# Designing a minibinder against a transposase IS200-like protein

The target is a transposase IS200-like domain-containing protein from Gammaproteobacteria.

Target sequence: MARKPRFFVSGMPYHLVNRGHNRMPCFGGEADKGTFFSMLCDKLEAFSIKLHAFVLMSNHYHLLVTPDDGAELPHFMQCLGRKYAGYFNTNRQRTGTVWDSKYFASSIESDYYLLACYRYIELNPVRAGLSATPAGYHWSSFHTNACGMKSAIIQPHKTYLALGDCQFSRLKAYRELFNTEMSAEELKQIRLALTKNWVNRQQLEVVRPVPECCG

Starting binder, the first parent sequence: KLEELLEKIRKVLKEAGYTEKEIEWIIKKVKDFFKNNEFTEHLLEALFYYLPVLMSKIAKSRKEKLQ

The predicted pose of the binder on its target:
Amino acid sequence: MARKPRFFVSGMPYHLVNRGHNRMPCFGGEADKGTFFSMLCDKLEAFSIKLHAFVLMSNHYHLLVTPDDGAELPHFMQCLGRKYAGYFNTNRQRTGTVWDSKYFASSIESDYYLLACYRYIELNPVRAGLSATPAGYHWSSFHTNACGMKSAIIQPHKTYLALGDCQFSRLKAYRELFNTEMSAEELKQIRLALTKNWVNRQQLEVVRPVPECCG
Amino acid sequence: KLEELLEKIRKVLKEAGYTEKEIEWIIKKVKDFFKNNEFTEHLLEALFYYLPVLMSKIAKSRKEKLQ
């Protein structure tokens, strides 16, 4: 664990991962994911956190978020985790830990890395062998970001919006990102940033060593 | 509110060729999902993810019976 509190920057996007205690299922059934999702929506609104992408797996979840106030991000995660743990335990007439002691967090400081994290999150069910395609797994943001389903809580990041001039072109451009596999290096960088809880710029240097166009 | 939502779901499932038993199973799951909760936008948003999962379980059940 980090020896110091993590500092989160207002308006910076973050990749967050929370895991069930001891890698046990944190969602016992599909209805549990629904209840969690409703609580997620409540807390995103209460703490002014923008949600860009998500996936709910049986024993962990991923969020791609941007906090309006970086100081509220830890409070958001704590309140969400506590609320759901109470539900999970009460529903099962149990006590005890539902979540691991700390969630993982990684800052996202480049457009390229942001889109890589979008893809990483929505491809998780494919990597886990739960679905042949990201469209085949229902507890993810893929249906909004790639397929255009309306959502009251998913807010596209400006980097996503820059993929095209209109919704149709953005959906098409986004889907095209999935036409190639994520490289072993991209996967390694994302996983390393999470396990090290890298919340600063230096984590992204390897992913984009040379700018291709001058802005 | 909930009753209107359930009727819309029944209609869509019937048009999609689901049997009466399958429809009632889904309707029961949706009712249970809304049990003890207020009918809110956030719970409705969650249903958009939950309902396709229920439909997928029926499709898997059909395949297993054919094998």

All structures and binding effects here are predicted by computation, not measured in a laboratory.

## Round 1

F33K replaces a binder helix 2 ring resting on target Gly34, and L43M alters a helix 3 leucine that grazes target Ser38. Does the variant at least match the parent sequence?

Prediction: No, it falls far short, with no reliable binding pose. A charged lysine may be a poor cover for the flat surface at target Gly34.

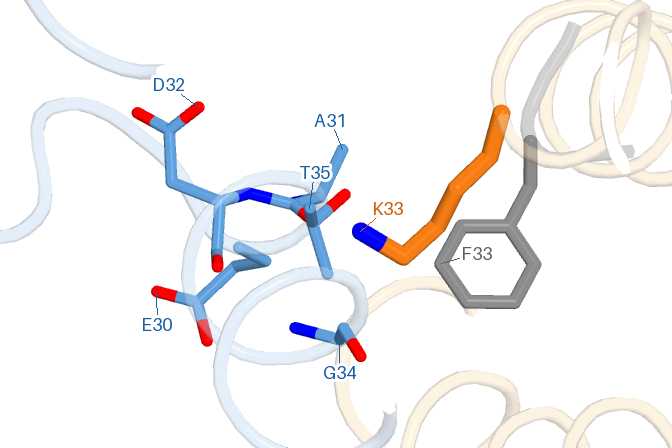
F33K overlaid on the parent's pose near target Ala31 and Gly34, with the old side chain gray, the new one orange and target residues blue. These views use one predicted model apiece and draw its polar contacts as dashes; only those that persist from model to model count as bonds in the text.

## Round 2

A46L, P52N, S56P and K57E all lie in helix 3. Binder Ala46 sits against target Gly34 and Phe37, and Pro52 against target His138, while Ser56 and Lys57 brush target His138 and Glu30, respectively. Would one expect weaker binding?

Prediction: Yes, much weaker, and no convincing complex forms. Leucine may crowd the alanine's niche, and the new proline could distort the helix.

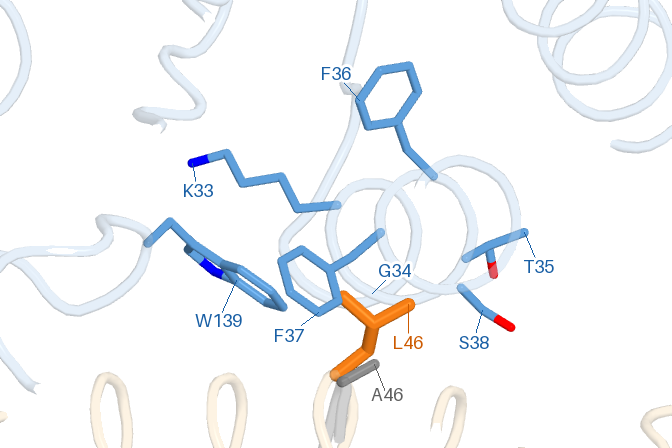
A46L overlaid on the parent's pose near target Gly34 and Phe37.

## Round 3

F48Y, Y49F, Y50H and S56N also alter helix 3. Binder Tyr49 lies against target Phe37, Phe54 and Trp139, and Tyr50 against target Glu30, Ala31 and Trp139. Phe48 has no lasting contact, and Ser56 grazes target His138. How should the variant rank?

Prediction: Far below the parent sequence, without a dependable pose. Changing both tyrosines may disturb the fit around target Trp139.

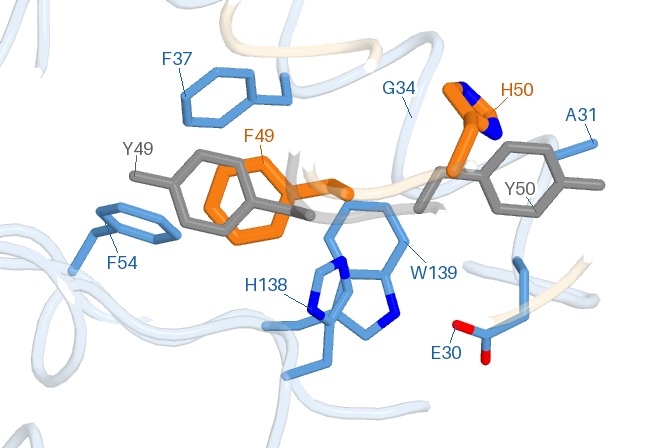
Y49F and Y50H near target Glu30, Phe37 and Trp139.

## Round 4

E45D shortens a helix 3 glutamate that touches target Phe37 and hydrogen-bonds to target Ser151 and the Ala152 backbone. K57Y replaces the lysine skimming target Glu30. Does this pair equal or beat the parent sequence?

Prediction: No, it misses by a wide margin and has no credible pose. Aspartate may not reach the target loop and tyrosine removes a charge attraction, but their effects cannot be separated.

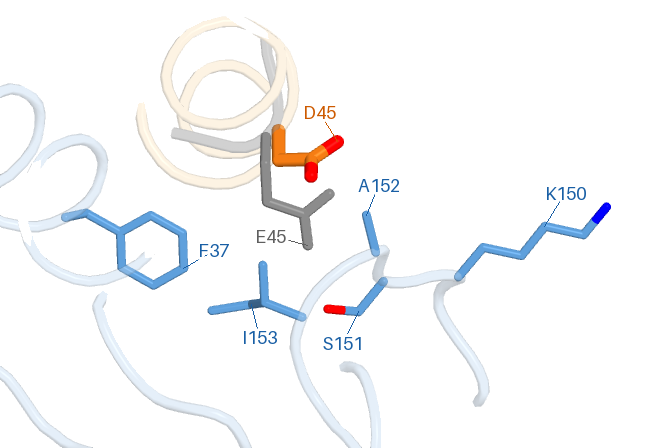
E45D overlaid on the parent's pose near target Ser151 and Ala152.

## Round 5

F33I, F48M, Y49N and P52A change the ring on target Gly34, the unengaged Phe48, the tyrosine among the target's aromatics and the proline on target His138. Should binding be expected to weaken?

Prediction: No, it is comparable, and the parent sequence stays. The pose shifts, bringing binder Ile33 onto target Trp139, while Asn49 hydrogen-bonds to the backbone of target His138 and Ser140. Binder Asn36 also bonds to target Tyr87. These gains may offset packing lost by binder His42, Glu45 and Ala46.

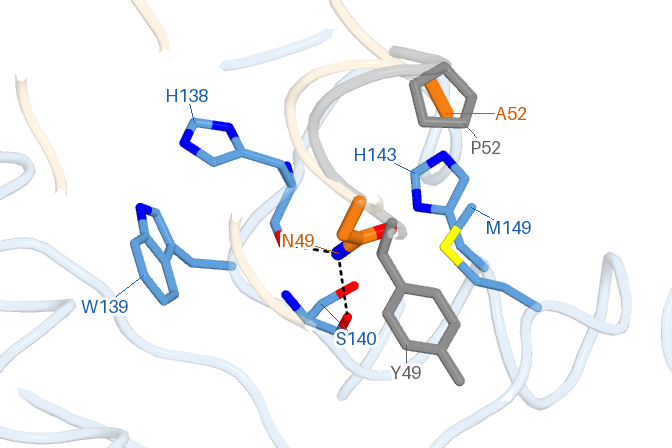
Y49N and P52A near target His138 and Ser140, with the old binder overlaid on the new pose.

## Round 6

E45F, Y50F, P52F and S56N replace the glutamate bonded to target Ser151, the tyrosine on target Glu30 and Trp139, and both the proline and serine beside target His138. Where does the variant stand?

Prediction: Far below the parent sequence, with its placement unresolved. Phenylalanine cannot make the glutamate's hydrogen bonds, and the added rings may crowd the interface.

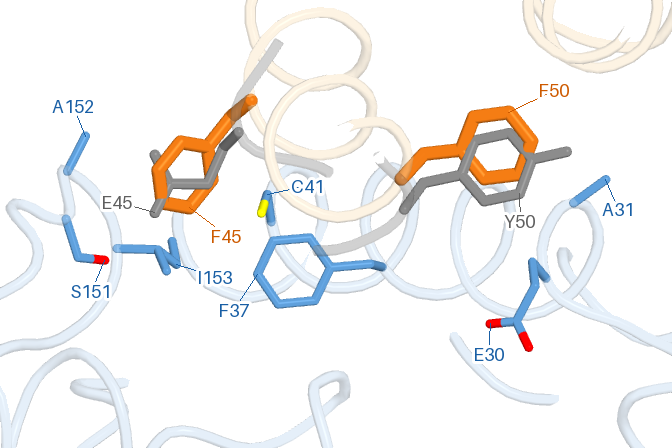
E45F and Y50F near target Glu30, Phe37 and Ser151.

## Round 7

L43N makes the residue grazing target Ser38 polar, and E45S shortens the one reaching target Ser151 and Ala152. Is the variant at least as good as the parent sequence?

Prediction: No, it is far worse, and no trustworthy pose emerges. Serine probably cannot span the gap, and both new residues favor helices less.

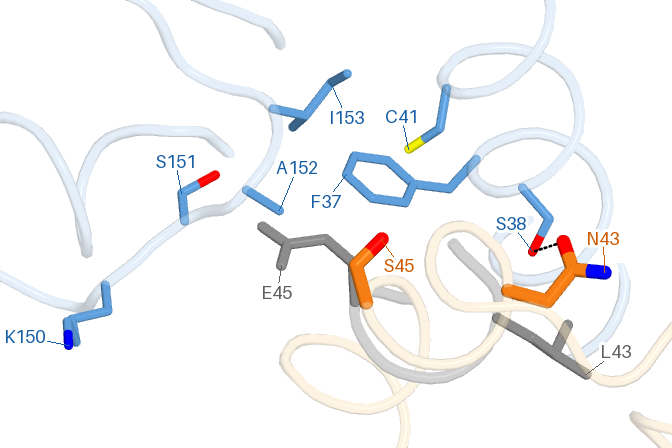
E45S and L43N near target Ser38, Ser151 and Ala152.

## Round 8

H42Q replaces a helix 3 histidine that lies along target Cys41, Asp42 and Glu45, hydrogen-bonding to Asp42. A46M and Y49S change residues on target Phe37, and K57H the lysine near target Glu30. Would one anticipate weaker binding?

Prediction: Yes, far weaker, with no settled pose. Methionine may overfill a tight space while serine leaves a gap.

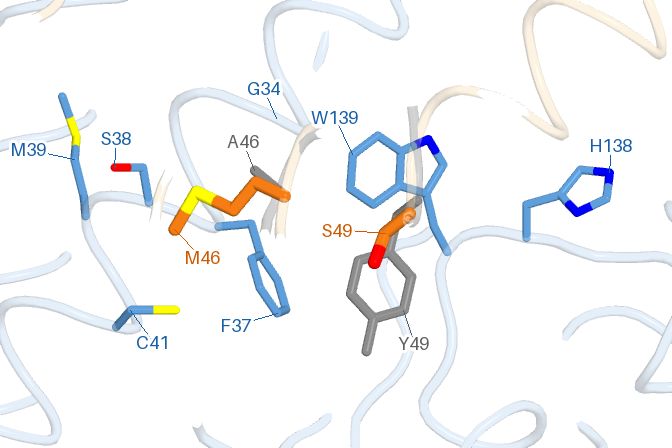
Y49S and A46M overlaid on the parent's pose near target Phe37 and Trp139.

## Round 9

L43F and K57L alter light contacts with target Ser38 and Glu30, respectively. How does the variant rank?

Prediction: Below the parent sequence. Binder Phe43 still only grazes the target serine, and Leu57 makes no lasting contact. Losing the lysine's attraction to target Glu30 may outweigh new packing on target Tyr87 and Met149.

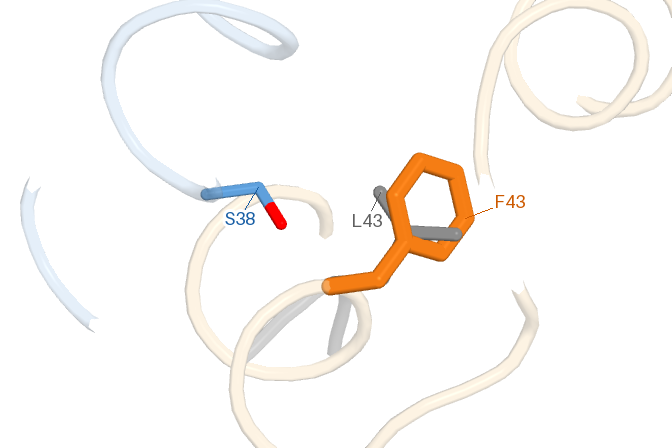
L43F beside target Ser38.

## Round 10

E45D shortens the glutamate bonded to target Ser151 and Ala152, and S56D makes the serine grazing target His138 acidic. Does the variant clear the bar set by the parent sequence?

Prediction: Yes, it surpasses it and becomes the new parent sequence. Binder Asp56 packs against and hydrogen-bonds to target His138, and Asn37 gains contact with target Thr35. Binder Asp45 loses the glutamate's bonds, and His42 loses its bond to target Asp42. The acid–histidine pairing is thus the likelier source of the gain, though it is not tested alone.

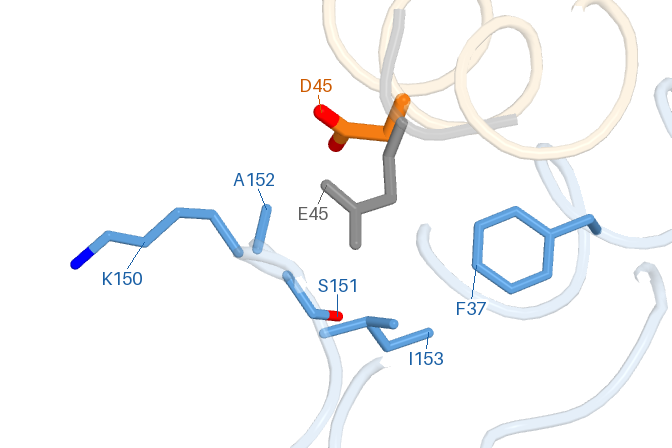
E45D near target Phe37, Ser151 and Ala152.

## Round 11

N37S alters a binder loop residue hydrogen-bonded to target Thr35. D45E, A46D and Y49I change residues that brush or press against target Phe37. Is weaker binding expected?

Prediction: Yes, much weaker, and the pose is uncertain. Burying a charge at binder position 46 is probably costly, and isoleucine may fit the aromatic patch poorly.

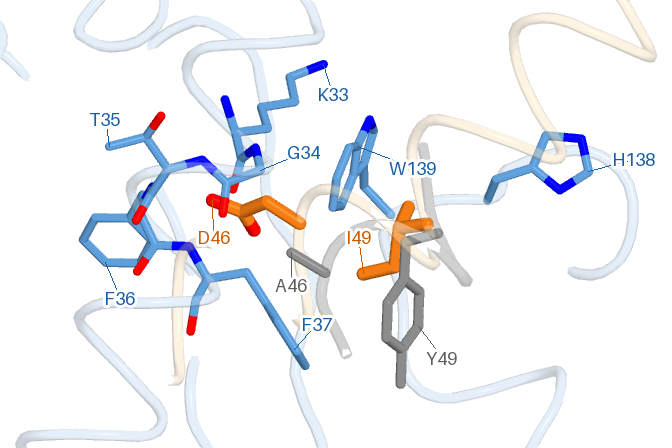
Y49I and A46D overlaid on the parent's pose near target Gly34, Phe37 and Trp139.

## Round 12

N37G removes the side chain on target Thr35, and Y49W enlarges the ring against target Phe37, Phe54, Trp139 and Met149. Where should this pair be placed?

Prediction: Far below the parent sequence, with no reliable complex. Tryptophan may be too bulky, or glycine may loosen the binder's loop.

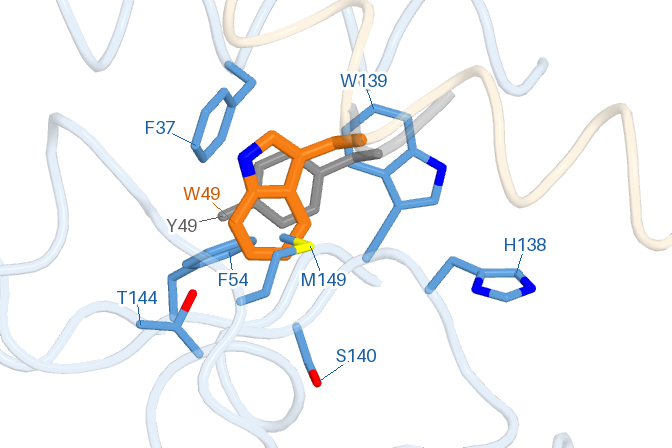
Y49W near target Phe37, Phe54, Trp139 and Met149.

## Round 13

L43K and D45N alter slight contacts with target Ser38 and Ala152, respectively. V53Q replaces a helix 3 valine nestled against target Glu30, His138 and Trp139, and D56E lengthens the acid on target His138. Does the variant hold its own?

Prediction: No, it falls far short. Binder Lys43, Gln53 and Glu56 hydrogen-bond to target Thr35, Glu30 and His138, respectively, but position 53 leaves target Trp139 and Tyr50 leaves target Ala31. Exposed polar bonds may be poor compensation for nonpolar packing.

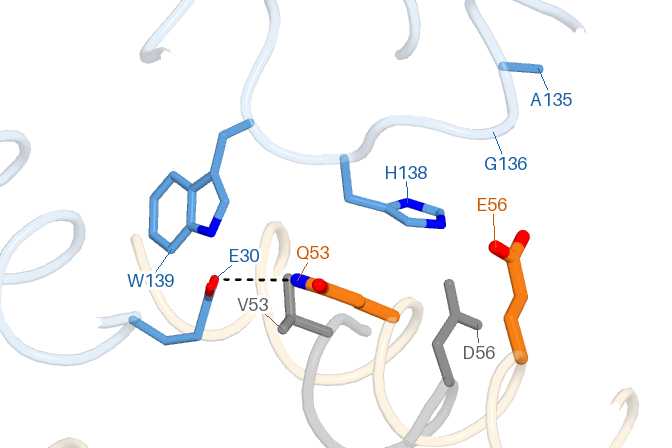
V53Q and D56E near target Glu30, His138 and Trp139.

## Round 14

N37E, A46S, V53P and K57R change the asparagine on target Thr35, the alanine on target Gly34, the valine on target Trp139 and the lysine near target Glu30. Would one expect binding to suffer?

Prediction: Yes, severely, with no convincing pose. Proline may kink helix 3, and serine adds polarity at a snug contact.

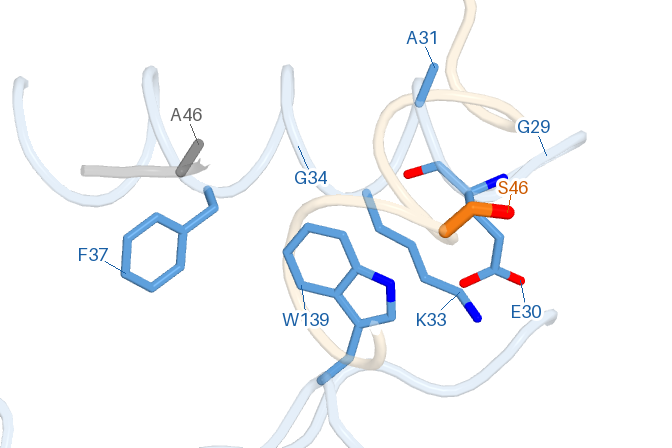
A46S overlaid on the parent's pose near target Gly34 and Phe37.

## Round 15

L43I and K57P replace the residues that skim target Ser38 and Glu30. How does the variant compare?

Prediction: It ranks far below the parent sequence. Binder Ile43 keeps a slight contact, while Pro57 has no steady one. Such small changes hardly explain the drop, so proline may be straining the helix.

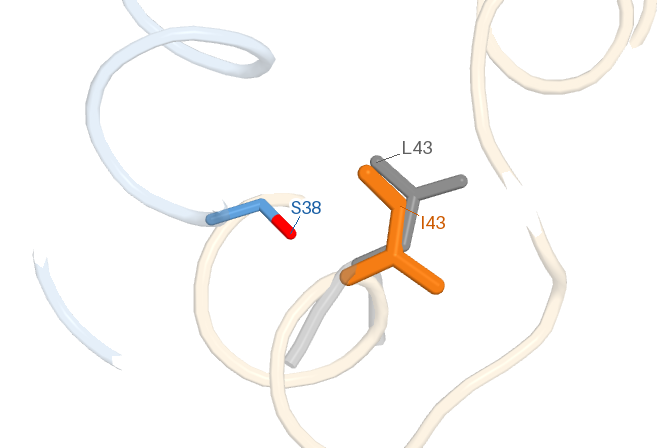
L43I beside target Ser38.

## Round 16

N37H replaces the asparagine bonded to target Thr35, and K57I the lysine near target Glu30. Is this pair at least level with the parent sequence?

Prediction: No, it falls short. Binder His37 keeps the bond and adds packing on target Tyr87, but Ile57 loses touch with the target. The missing lysine is the likelier cause.

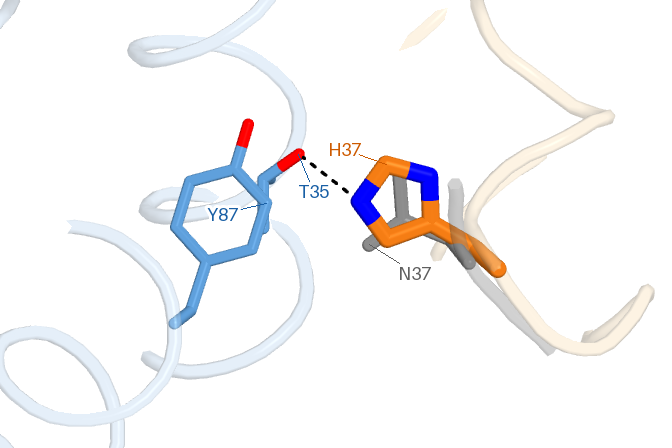
N37H near target Thr35 and Tyr87.

## Round 17

Y18F alters a binder loop residue with no lasting target contact, and P52G replaces the proline on target His138. Should one anticipate weaker binding?

Prediction: Yes, weaker. Binder Phe18 stays unengaged, and the Gly52 backbone hydrogen-bonds to target His138. Glycine's flexibility and lost packing may cost more than that bond returns.

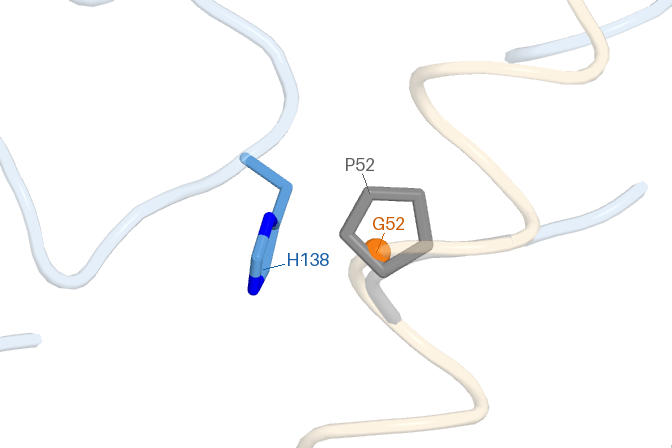
P52G beside target His138.

## Round 18

Y18F and, in helix 3, L44I change residues without steady target contacts. L43A trims the leucine grazing target Ser38, and D45E lengthens the aspartate brushing target Phe37 and Ala152. How should the variant rank?

Prediction: Above the parent sequence, which it replaces. Binder Glu45 regains its bonds to target Ser151 and Ala152, and the Ala43 backbone bonds to target Ser38. Binder His42 switches its hydrogen bonding from target Glu45 to Asp42, while Phe33 loses contact with target Ala31. Longer reach at position 45 and less bulk at 43 may seat the helix better, though no mutation is isolated.

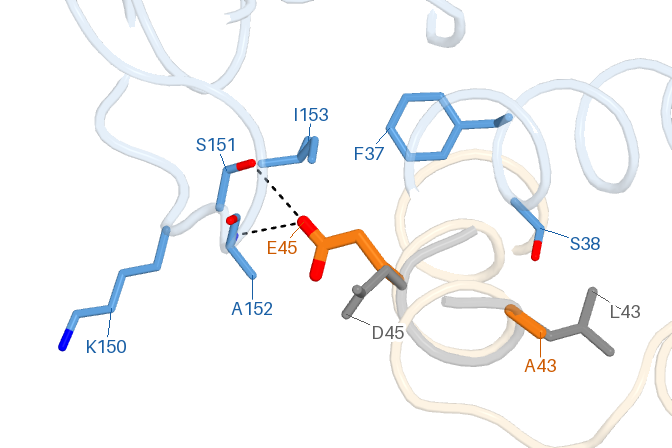
D45E and L43A near target Ser38, Ser151 and Ala152.

## What this target wants from a binder

The round 18 design is the best overall, with a confidently modelled interface and much better predicted binding than the start. It carries Y18F, L43A, L44I and S56D, with Glu45 restored.

Final binder: KLEELLEKIRKVLKEAGFTEKEIEWIIKKVKDFFKNNEFTEHAIEALFYYLPVLMDKIAKSRKEKLQ

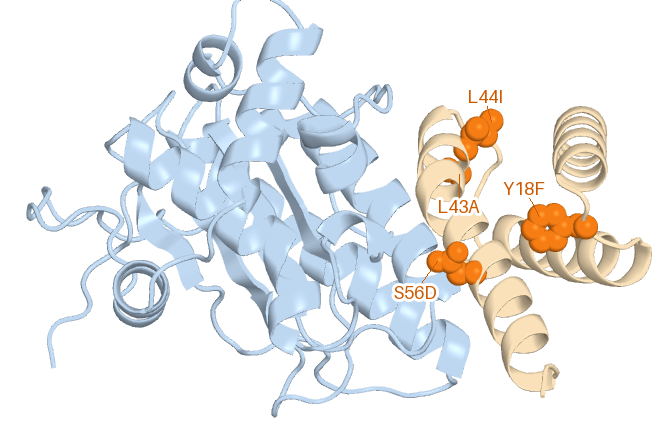
The final complex, with the target pale blue, the binder pale orange and side chains that differ from the start as orange spheres.

The predictions favor an interface carried by binder helix 3. At its center are a small Ala46 against target Gly34 and Phe37, Tyr49 and Tyr50 around target Trp139, and the compact Pro52 and Val53 against target His138. Asparagine at 49 is tolerated in a variant with a shifted pose.

Around this core, they favor polar partners: binder His42 for target Asp42, Glu45 for target Ser151 and Ala152, and Asp56 for target His138. Aspartate at 45 can be accommodated but loses those bonds. Alanine suits position 43, and binder Phe33, Asn36 and Asn37 add contacts with target Gly34, Tyr87 and Thr35, respectively.

The predictions disfavor bulk or polarity at binder position 46, new prolines in helix 3, and trading nonpolar packing for exposed hydrogen bonds. Every variant lacking binder Lys57 also ranks lower, despite its light contact. Because mutations always come in groups, these preferences for individual positions remain inferences.